Q: How can an antibody grip a largely helical surface where charged side chains lie beside exposed hydrophobic ones? The target is a BFD-like [2Fe-2S]-binding domain-containing protein.

Target sequence: MQEYASKIICECGQKTIQDAIDIFKSTTLPYKKAKKLVTECNQTCCRRPLMALFNMVEFGEIDYEEIAFLIDQKNSRFEQGKSDE

Starting antibody Fv: VH: QVQLVQSGAEVKKPGASVKVSCKASGYDFTDYLIHWVRQAPGQGLEWMGRIFIFDGSPKYAPRLQDRVTMTRDTSTSTVYMELSSLRSEDTAVYYCARYQRKLRLYWGQGTTVTVSS VL: DVVMTQSPLSLPVTLGQPASISCKSSQSLVDLSGDTQLNWFQQRPGQSPRRLIYWASERVSGVPDRFSGSGSGTDFTLKISRVEAEDVGVYYCMQTLKAPGTFGQGTRLEIK

The two are predicted to dock like this:
């Protein structure tokens, strides 16, 4: 089991990377509607990781490390904006 | 209705470059990635790479990565594939495609590139 | 790169008879979800390719029931139960588990 599969990709919906993969695999909805099954809200805080993951699931080639990087990059920008050191 | 419309046929000499365009319509362009696949005459399909539209990030087949560049222009909903240092072996039909797992893939009509002296 | 090997490369078939195409991968195609990342494509003469099968055995919407995929791990088969004239073309397997995605060489299906 890949270490990254249990990493949280969406705080709003409390979903892991693997949770999001399974949700995207279960639906034929276009991206914007499919992402709402993961987020269960209208927030945009996890948009880039979810867009990347959705497209990876659609092709079948999932780069967990890239997704984890996108998650961490988003969190790093957010933390810098709020608690700049 | 999803459409991918590619630029017209090209005839090139060895050593030149070619830039093929692929204009997308009928969907939210930035929500999806685009793949490029080519097919030499009488030969099978070869995956060349893909590009994420939302940030322009490409991934290339290792065999081609030194010569291929993929870009996009979100203002015109267009993806470009440029192949440099052309050789006769690069003679092929080049396709762009939007992948959708459970439904039909959407393919461009193909662009024939002929490399001859 | 994952090598995909198809056989036969040429497959003449009598109309109405079954056809079988083999595809072997150089490594397992099973992902962490337990799904097998193996696709089958059909390219009719003069047309762009279209996908028939995903996850080794799942038919894409609109693909006739006479097409079926099977196999797991590294050995895969596409079967056509009764070949029709419209089935003429080249069939490719493609793996999408490992970058770069790679195709088999293709199997040309022709009517005898």
């Amino acid at each position: 089991m890949q270490e990254y599969a249990s990493k949280i990709i969406c705080e709003c919906g409390q979903k892991t990377i693997q949770d999001a993969i399974d949700i995207f695999k279960s639906t034929t909805l276009p991206y914007k509607k499919a992402k709402k099954l993961v987020t269960e809200c209208n927030q945009t805080c996890c948009r880039r990781p979810l867009m990347a993951l959705f497209n990876m699931v659609e092709f079948g080639e999932i780069d967990y490390e890239e997704i984890a990087f996108l998650i961490d990059q988003k969190n790093s920008r957010f933390e810098q904006g709020k608690s700049d050191e | 209705q999803v459409q991918l419309v590619q630029s017209g046929a090209e005839v090139k000499k060895p050593g030149a470059s070619v830039k093929v365009s692929c204009k997308a319509s009928g969907y939210d362009f930035t929500d999806y990635l685009i793949h490029w696949v080519r097919q030499a005459p009488g030969q099978g399909l070869e995956w060349m790479g893909r590009i994420f539209i939302f940030d322009g990030s490409p991934k290339y087949a290792p065999r081609l990565q030194d010569r291929v560049t993929m870009t996009r222009d979100t203002s015109t909903s267009t993806v470009y594939m440029e192949l440099s240092s052309l050789r006769s072996e690069d003679t092929a039909v080049y396709y762009c495609a939007r992948y959708q797992r459970k439904l039909r893939l959407y393919w461009g009509q193909g662009t024939t590139v002929t490399v001859s002296s | 790169d994952v090598v995909m090997t198809q056989s036969p490369l040429s497959l003449p078939v009598t109309l109405g008879q079954p056809a079988s195409i083999s595809c072997k991968s150089s490594q397992s195609l099973v992902d962490l979800s337990g799904d097998t990342q193996l696709n089958w494509f059909q390219q009719r003469p003069g047309q762009s390719p279209r996908r028939l099968i995903y996850w080794a055995s799942e038919r894409v919407s609109g693909v006739p029931d006479r097409f079926s995929g099977s196999g797991s791990g590294t050995d895969f088969t596409l079967k056509i139960s009764r070949v029709e004239a419209e089935d003429v073309g080249v069939y490719y397997c493609m793996q999408t588990l490992k970058a770069p995605g790679t195709f088999g060489q293709g199997t040309r299906l022709e009517i005898k």

A: It has to cover the hydrophobic groups while finding partners for the polar ones it buries. All structures and binding effects here are computed predictions, not laboratory measurements. Residues are numbered sequentially along each chain, not by an antibody convention.

Q: The first mutant is heavy D31E + light L97Y. Heavy D31, in CDR-H1, lies against target Y31, pairs with K32 and hydrogen-bonds to N55 through its backbone; light L97 grazes target G60 and E61. What happens?

A: The pair is predicted to be neutral, so the start remains the running best. Glutamate keeps those contacts, suggesting room for a longer acid, and tyrosine only brushes target E61.

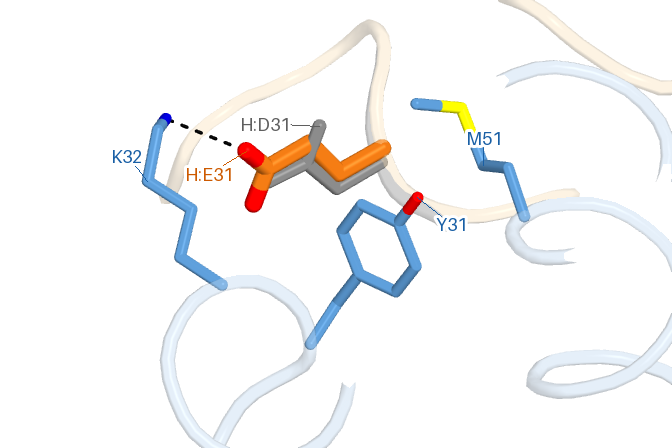
Heavy D31E near target Y31, K32 and M51, with the old side chain gray, the new orange and target residues blue. Here and below, any dashes link polar atoms that lie close in one sampled model; a bond that most other predictions lack is treated as absent in the text.

Q: What about heavy Y32A + light S33L? The tyrosine hydrogen-bonds to the target Y31 backbone and rests on target F54; the serine hydrogen-bonds to target Q18 and K25.

A: This is a far poorer predicted binder. No reliable bound structure emerges, so its contacts are unknown. Losing either hydroxyl, or the ring, could be responsible.

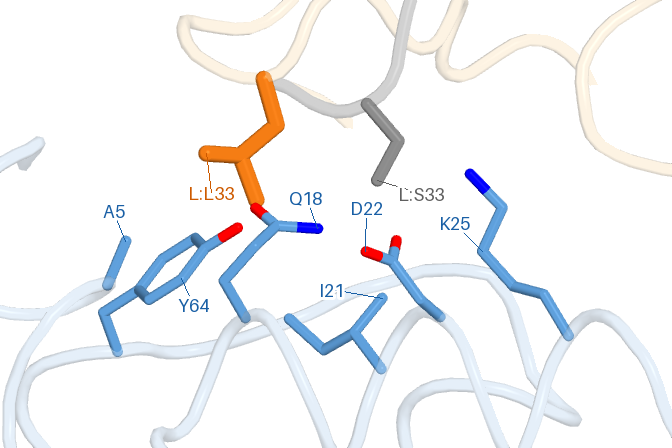
Light S33L near target Q18, D22 and K25.

Q: And light L32F, where the CDR-L1 leucine leans on target Q2 and Y64?

A: It is predicted to be harmless, with no gain. Phenylalanine keeps target Y64 and trades Q2 for M1, so either hydrophobic residue seems adequate.

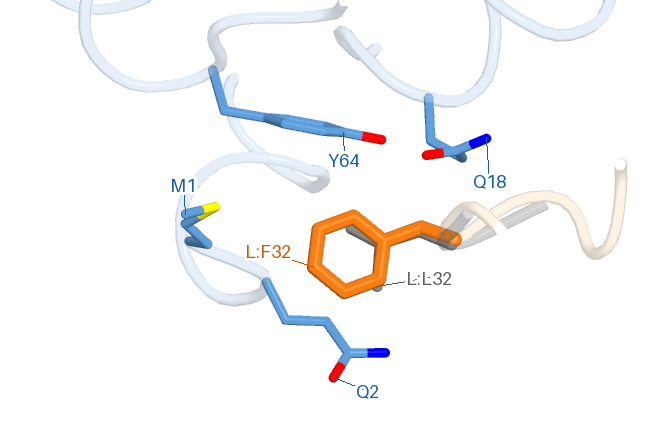
Light L32F beside target M1, Q2 and Y64.

Q: Light A99, in CDR-L3, makes a backbone hydrogen bond to target E61. What does light A99L do?

A: It is expected to help greatly, and this mutant becomes the running best. In place of that bond, leucine packs against target F59 and E61, while heavy K59 gains a salt bridge to target E66. Better burial of the aromatic ring probably explains the gain.

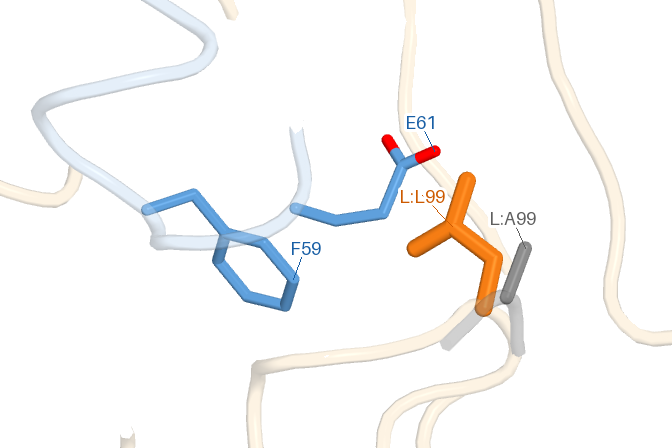
Light A99L with target F59 and E61.

Q: Next is heavy R101L + light D35K. The CDR-H3 arginine pairs with target E58 and hydrogen-bonds to the backbone of target F24, K25 and T27; the aspartate pairs with target K25.

A: The predicted effect is neutral, and neither is kept. Those polar links go, as does heavy R50's bridge to target E66. Leucine still lies along target K25 and E58 and keeps a backbone bond to E58, while lysine rests against K25. That packing may suffice.

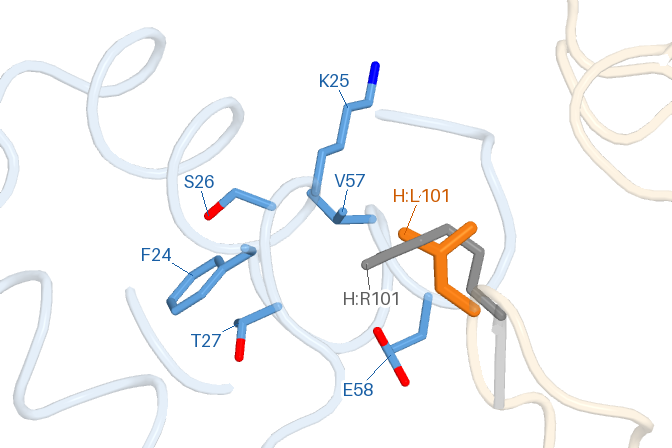
Heavy R101L near target F24, K25, T27 and E58.

Q: How about heavy D31W + heavy K102Y? The aspartate pairs with target K32; the lysine bonds to the target K25 backbone and touches T28.

A: Predicted binding holds level with the running best. Tryptophan covers target Y31, K32 and M51, and tyrosine bonds to the target T28 backbone. Added packing may offset the salt bridges to target K32 lost from heavy positions 28 and 31.

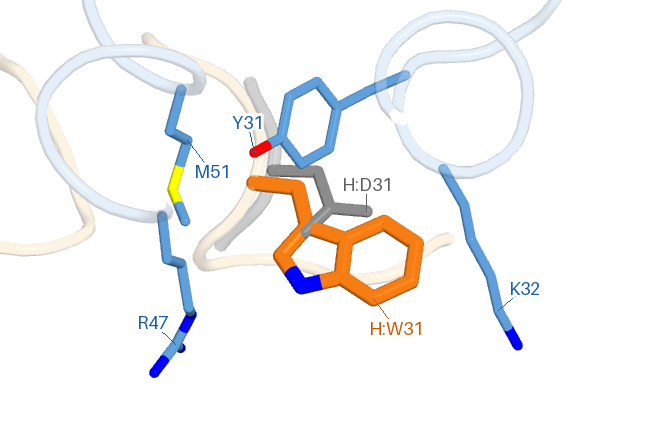
Heavy D31W beside target Y31, K32 and M51.

Q: In heavy D28T + heavy F52P, the original residues pair with target K32 and cover target A52 and M56, respectively. How does it fare?

A: The combination is predicted to be deleterious. Threonine makes no lasting contact, proline meets target N55 instead, and heavy D31 loses its usual partners. Proline may distort CDR-H2, though the missing charge could also matter.

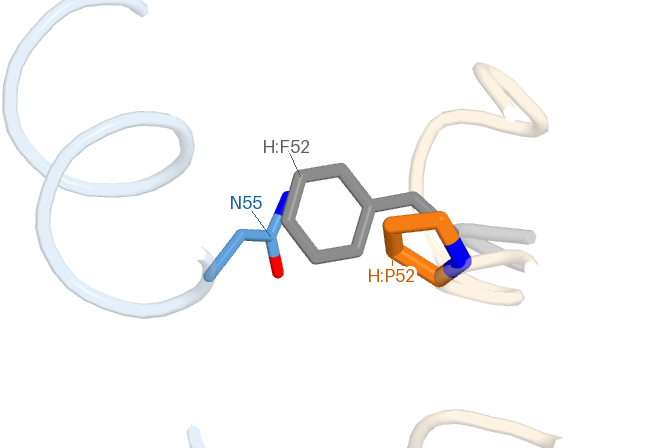
Heavy F52P by target N55, with the old binder overlaid on the new pose.

Q: Then heavy T30V + light D31Y? The threonine skims target R47 and M51; the aspartate forms a salt bridge with target K25.

A: These are expected to hurt badly. Valine stays peripheral, while tyrosine lies against target I62 with the bridge gone, and light S33 loses its bond to target Q18 and its packing on K25. A disturbed CDR-L1 network is the likelier cause.

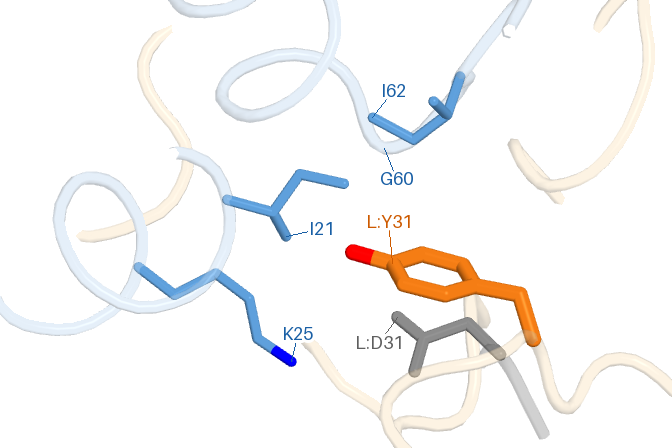
Light D31Y near target K25 and I62.

Q: What of heavy H35F + light T96V? Both original residues touch target F59, and the threonine also hydrogen-bonds to the backbone of target F59 and E61.

A: The result is a poorer predicted binder. Phenylalanine finds no stable contact; valine still touches target F59 but loses those bonds. Heavy D31 and Y32 lose hydrogen bonds too, suggesting that the fit shifts more widely.

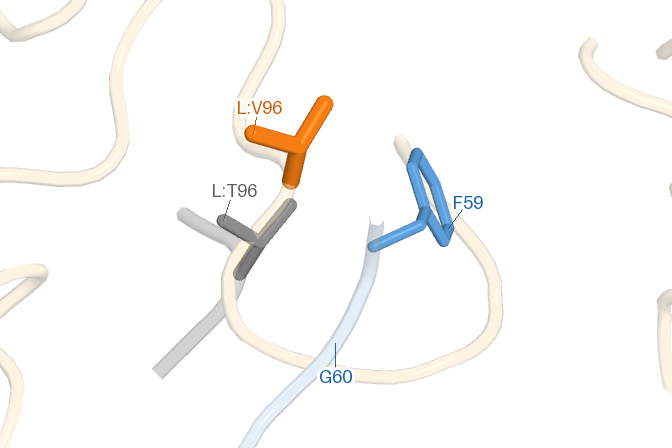
Light T96V with target F59 and G60.

Q: And heavy Y32R + light K98S? The tyrosine engages target Y31 and F54, whereas the lysine hardly reaches target E61.

A: Together they are predicted to be harmful. Arginine merely grazes target N55, serine remains marginal, and heavy D31 and K102 lose polar links to target K32 and K25. The tyrosine ring plausibly helps seat the heavy loops.

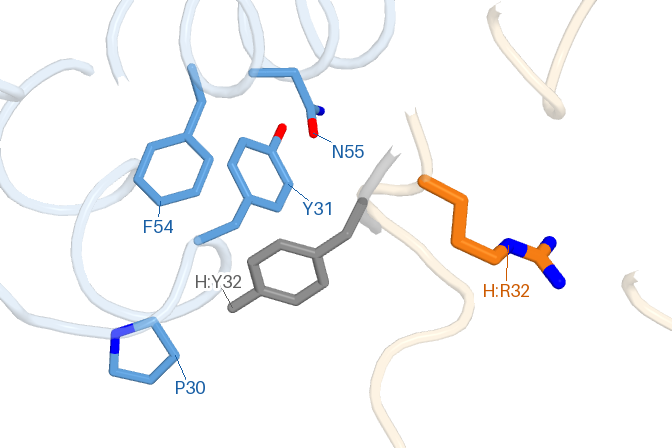
Heavy Y32R near target Y31, F54 and N55.

Q: Light A56 has no regular target contact, and light K98 brushes target E61. What comes of light A56M + light K98Q?

A: No real change is expected. Methionine stays off the target and glutamine stays at the rim, probably too remote to matter.

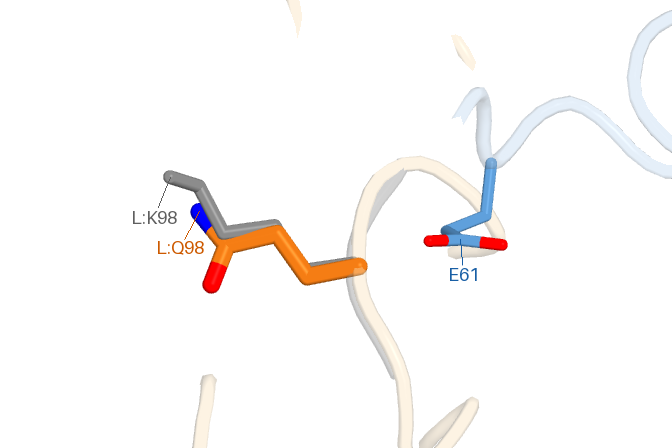
Light K98Q beside target E61.

Q: Now heavy L33A + heavy R101L. Heavy L33 touches target N55 and bonds to it through its backbone; the arginine links target E58 with the backbone around K25.

A: This pair is predicted to be beneficial and joins light A99L in the running best. Alanine retains target N55, and leucine retains packing on K25 and E58. Heavy W47, F52 and L103 newly reach target F59, N55 and T28, respectively, although salt bridges to target D63 and E66 disappear. Smaller side chains may allow closer seating. Heavy R101L is neutral alongside light D35K, but neither substitution here appears alone, so the credit cannot be divided.

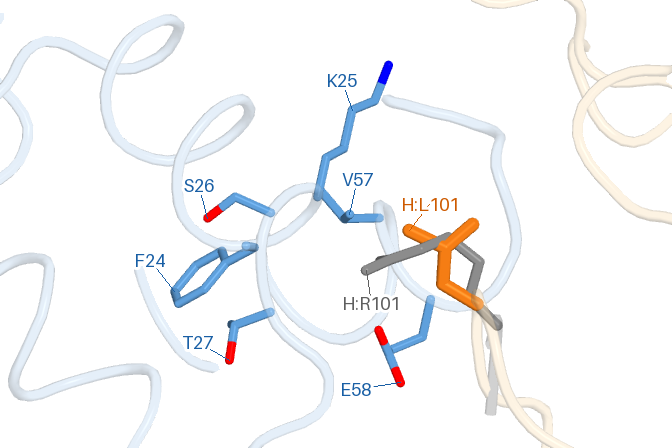
Heavy R101L with target K25, T27 and E58.

Q: What about light G101W, where the CDR-L3 glycine only just meets target F59?

A: It is predicted to be strongly deleterious. Tryptophan reaches target F59, but heavy W47 and light M94 lose it, and light T96 loses its backbone bond to target E61. The bulky ring probably crowds the pocket.

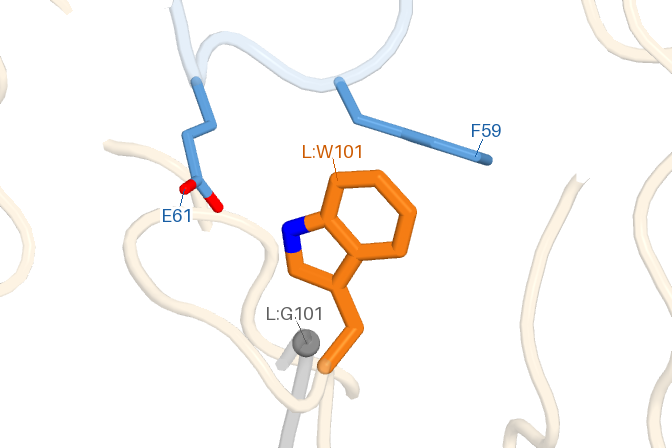
Light G101W near target F59 and E61.

Q: And light T96M + light L99H? The threonine hydrogen-bonds to target F59 and E61, and the leucine packs against both.

A: Expect this one to hurt. Methionine touches target F59 without those bonds, and histidine leaves F59, only skimming E61. New salt bridges from heavy R50 and K59 apparently cannot compensate.

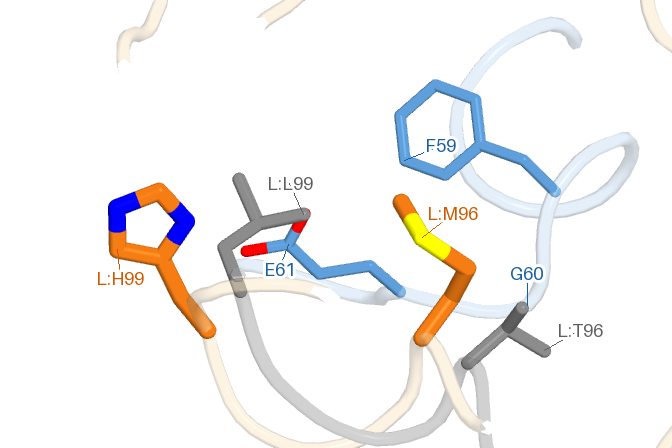
Light T96M + light L99H beside target F59, G60 and E61.

Q: How does heavy L103E + light T96S compare? The leucine rests on target T28; the threonine bonds to target F59 and E61.

A: It is predicted to be harmless but no better. Glutamate lets go of target T28, while serine preserves the threonine's contacts. Since valine and methionine lose the hydrogen bonds, the hydroxyl looks like the useful feature.

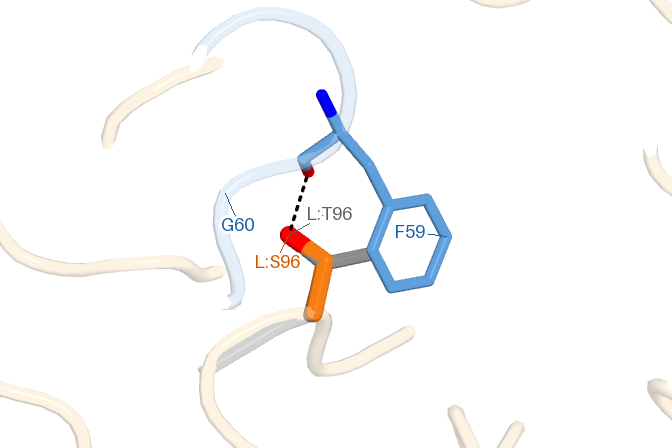
Light T96S with target F59 and G60.

Q: Which design is best overall?

A: Heavy L33A + heavy R101L + light A99L, a far better predicted binder than the start, with a confidently modelled interface.

Its sequence: VH: QVQLVQSGAEVKKPGASVKVSCKASGYDFTDYAIHWVRQAPGQGLEWMGRIFIFDGSPKYAPRLQDRVTMTRDTSTSTVYMELSSLRSEDTAVYYCARYQLKLRLYWGQGTTVTVSS VL: DVVMTQSPLSLPVTLGQPASISCKSSQSLVDLSGDTQLNWFQQRPGQSPRRLIYWASERVSGVPDRFSGSGSGTDFTLKISRVEAEDVGVYYCMQTLKLPGTFGQGTRLEIK

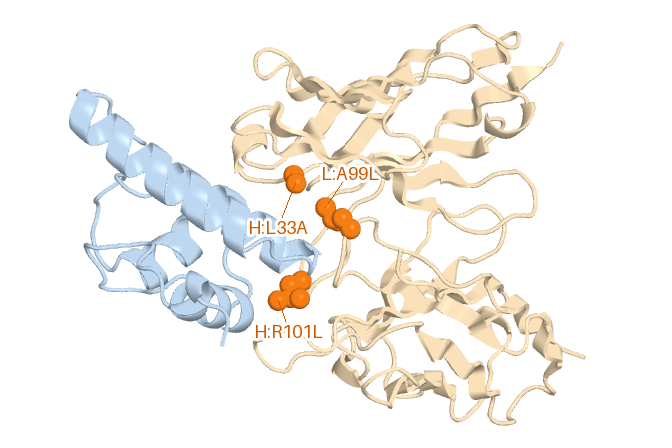
The final complex, with the target pale blue, the binder pale orange and side chains that differ from the start as orange spheres.

Q: What does this target want from a binder?

A: The predictions favor a snug pocket around target F59, lined by heavy H35, W47 and Y99 and light M94, with leucine at light 99, a small hydroxyl residue at light 96 and glycine at light 101. They also favor tyrosine at heavy 32, polar light D31 and S33 facing target K25, heavy F52 against the target helix, and alanine at heavy 33 together with leucine at heavy 101, though these preferences rest on paired substitutions. Heavy 31 and light 32 tolerate larger side chains. The models argue against crowding the pocket, stripping its hydrogen bonds or relying on extra salt bridges to replace close packing.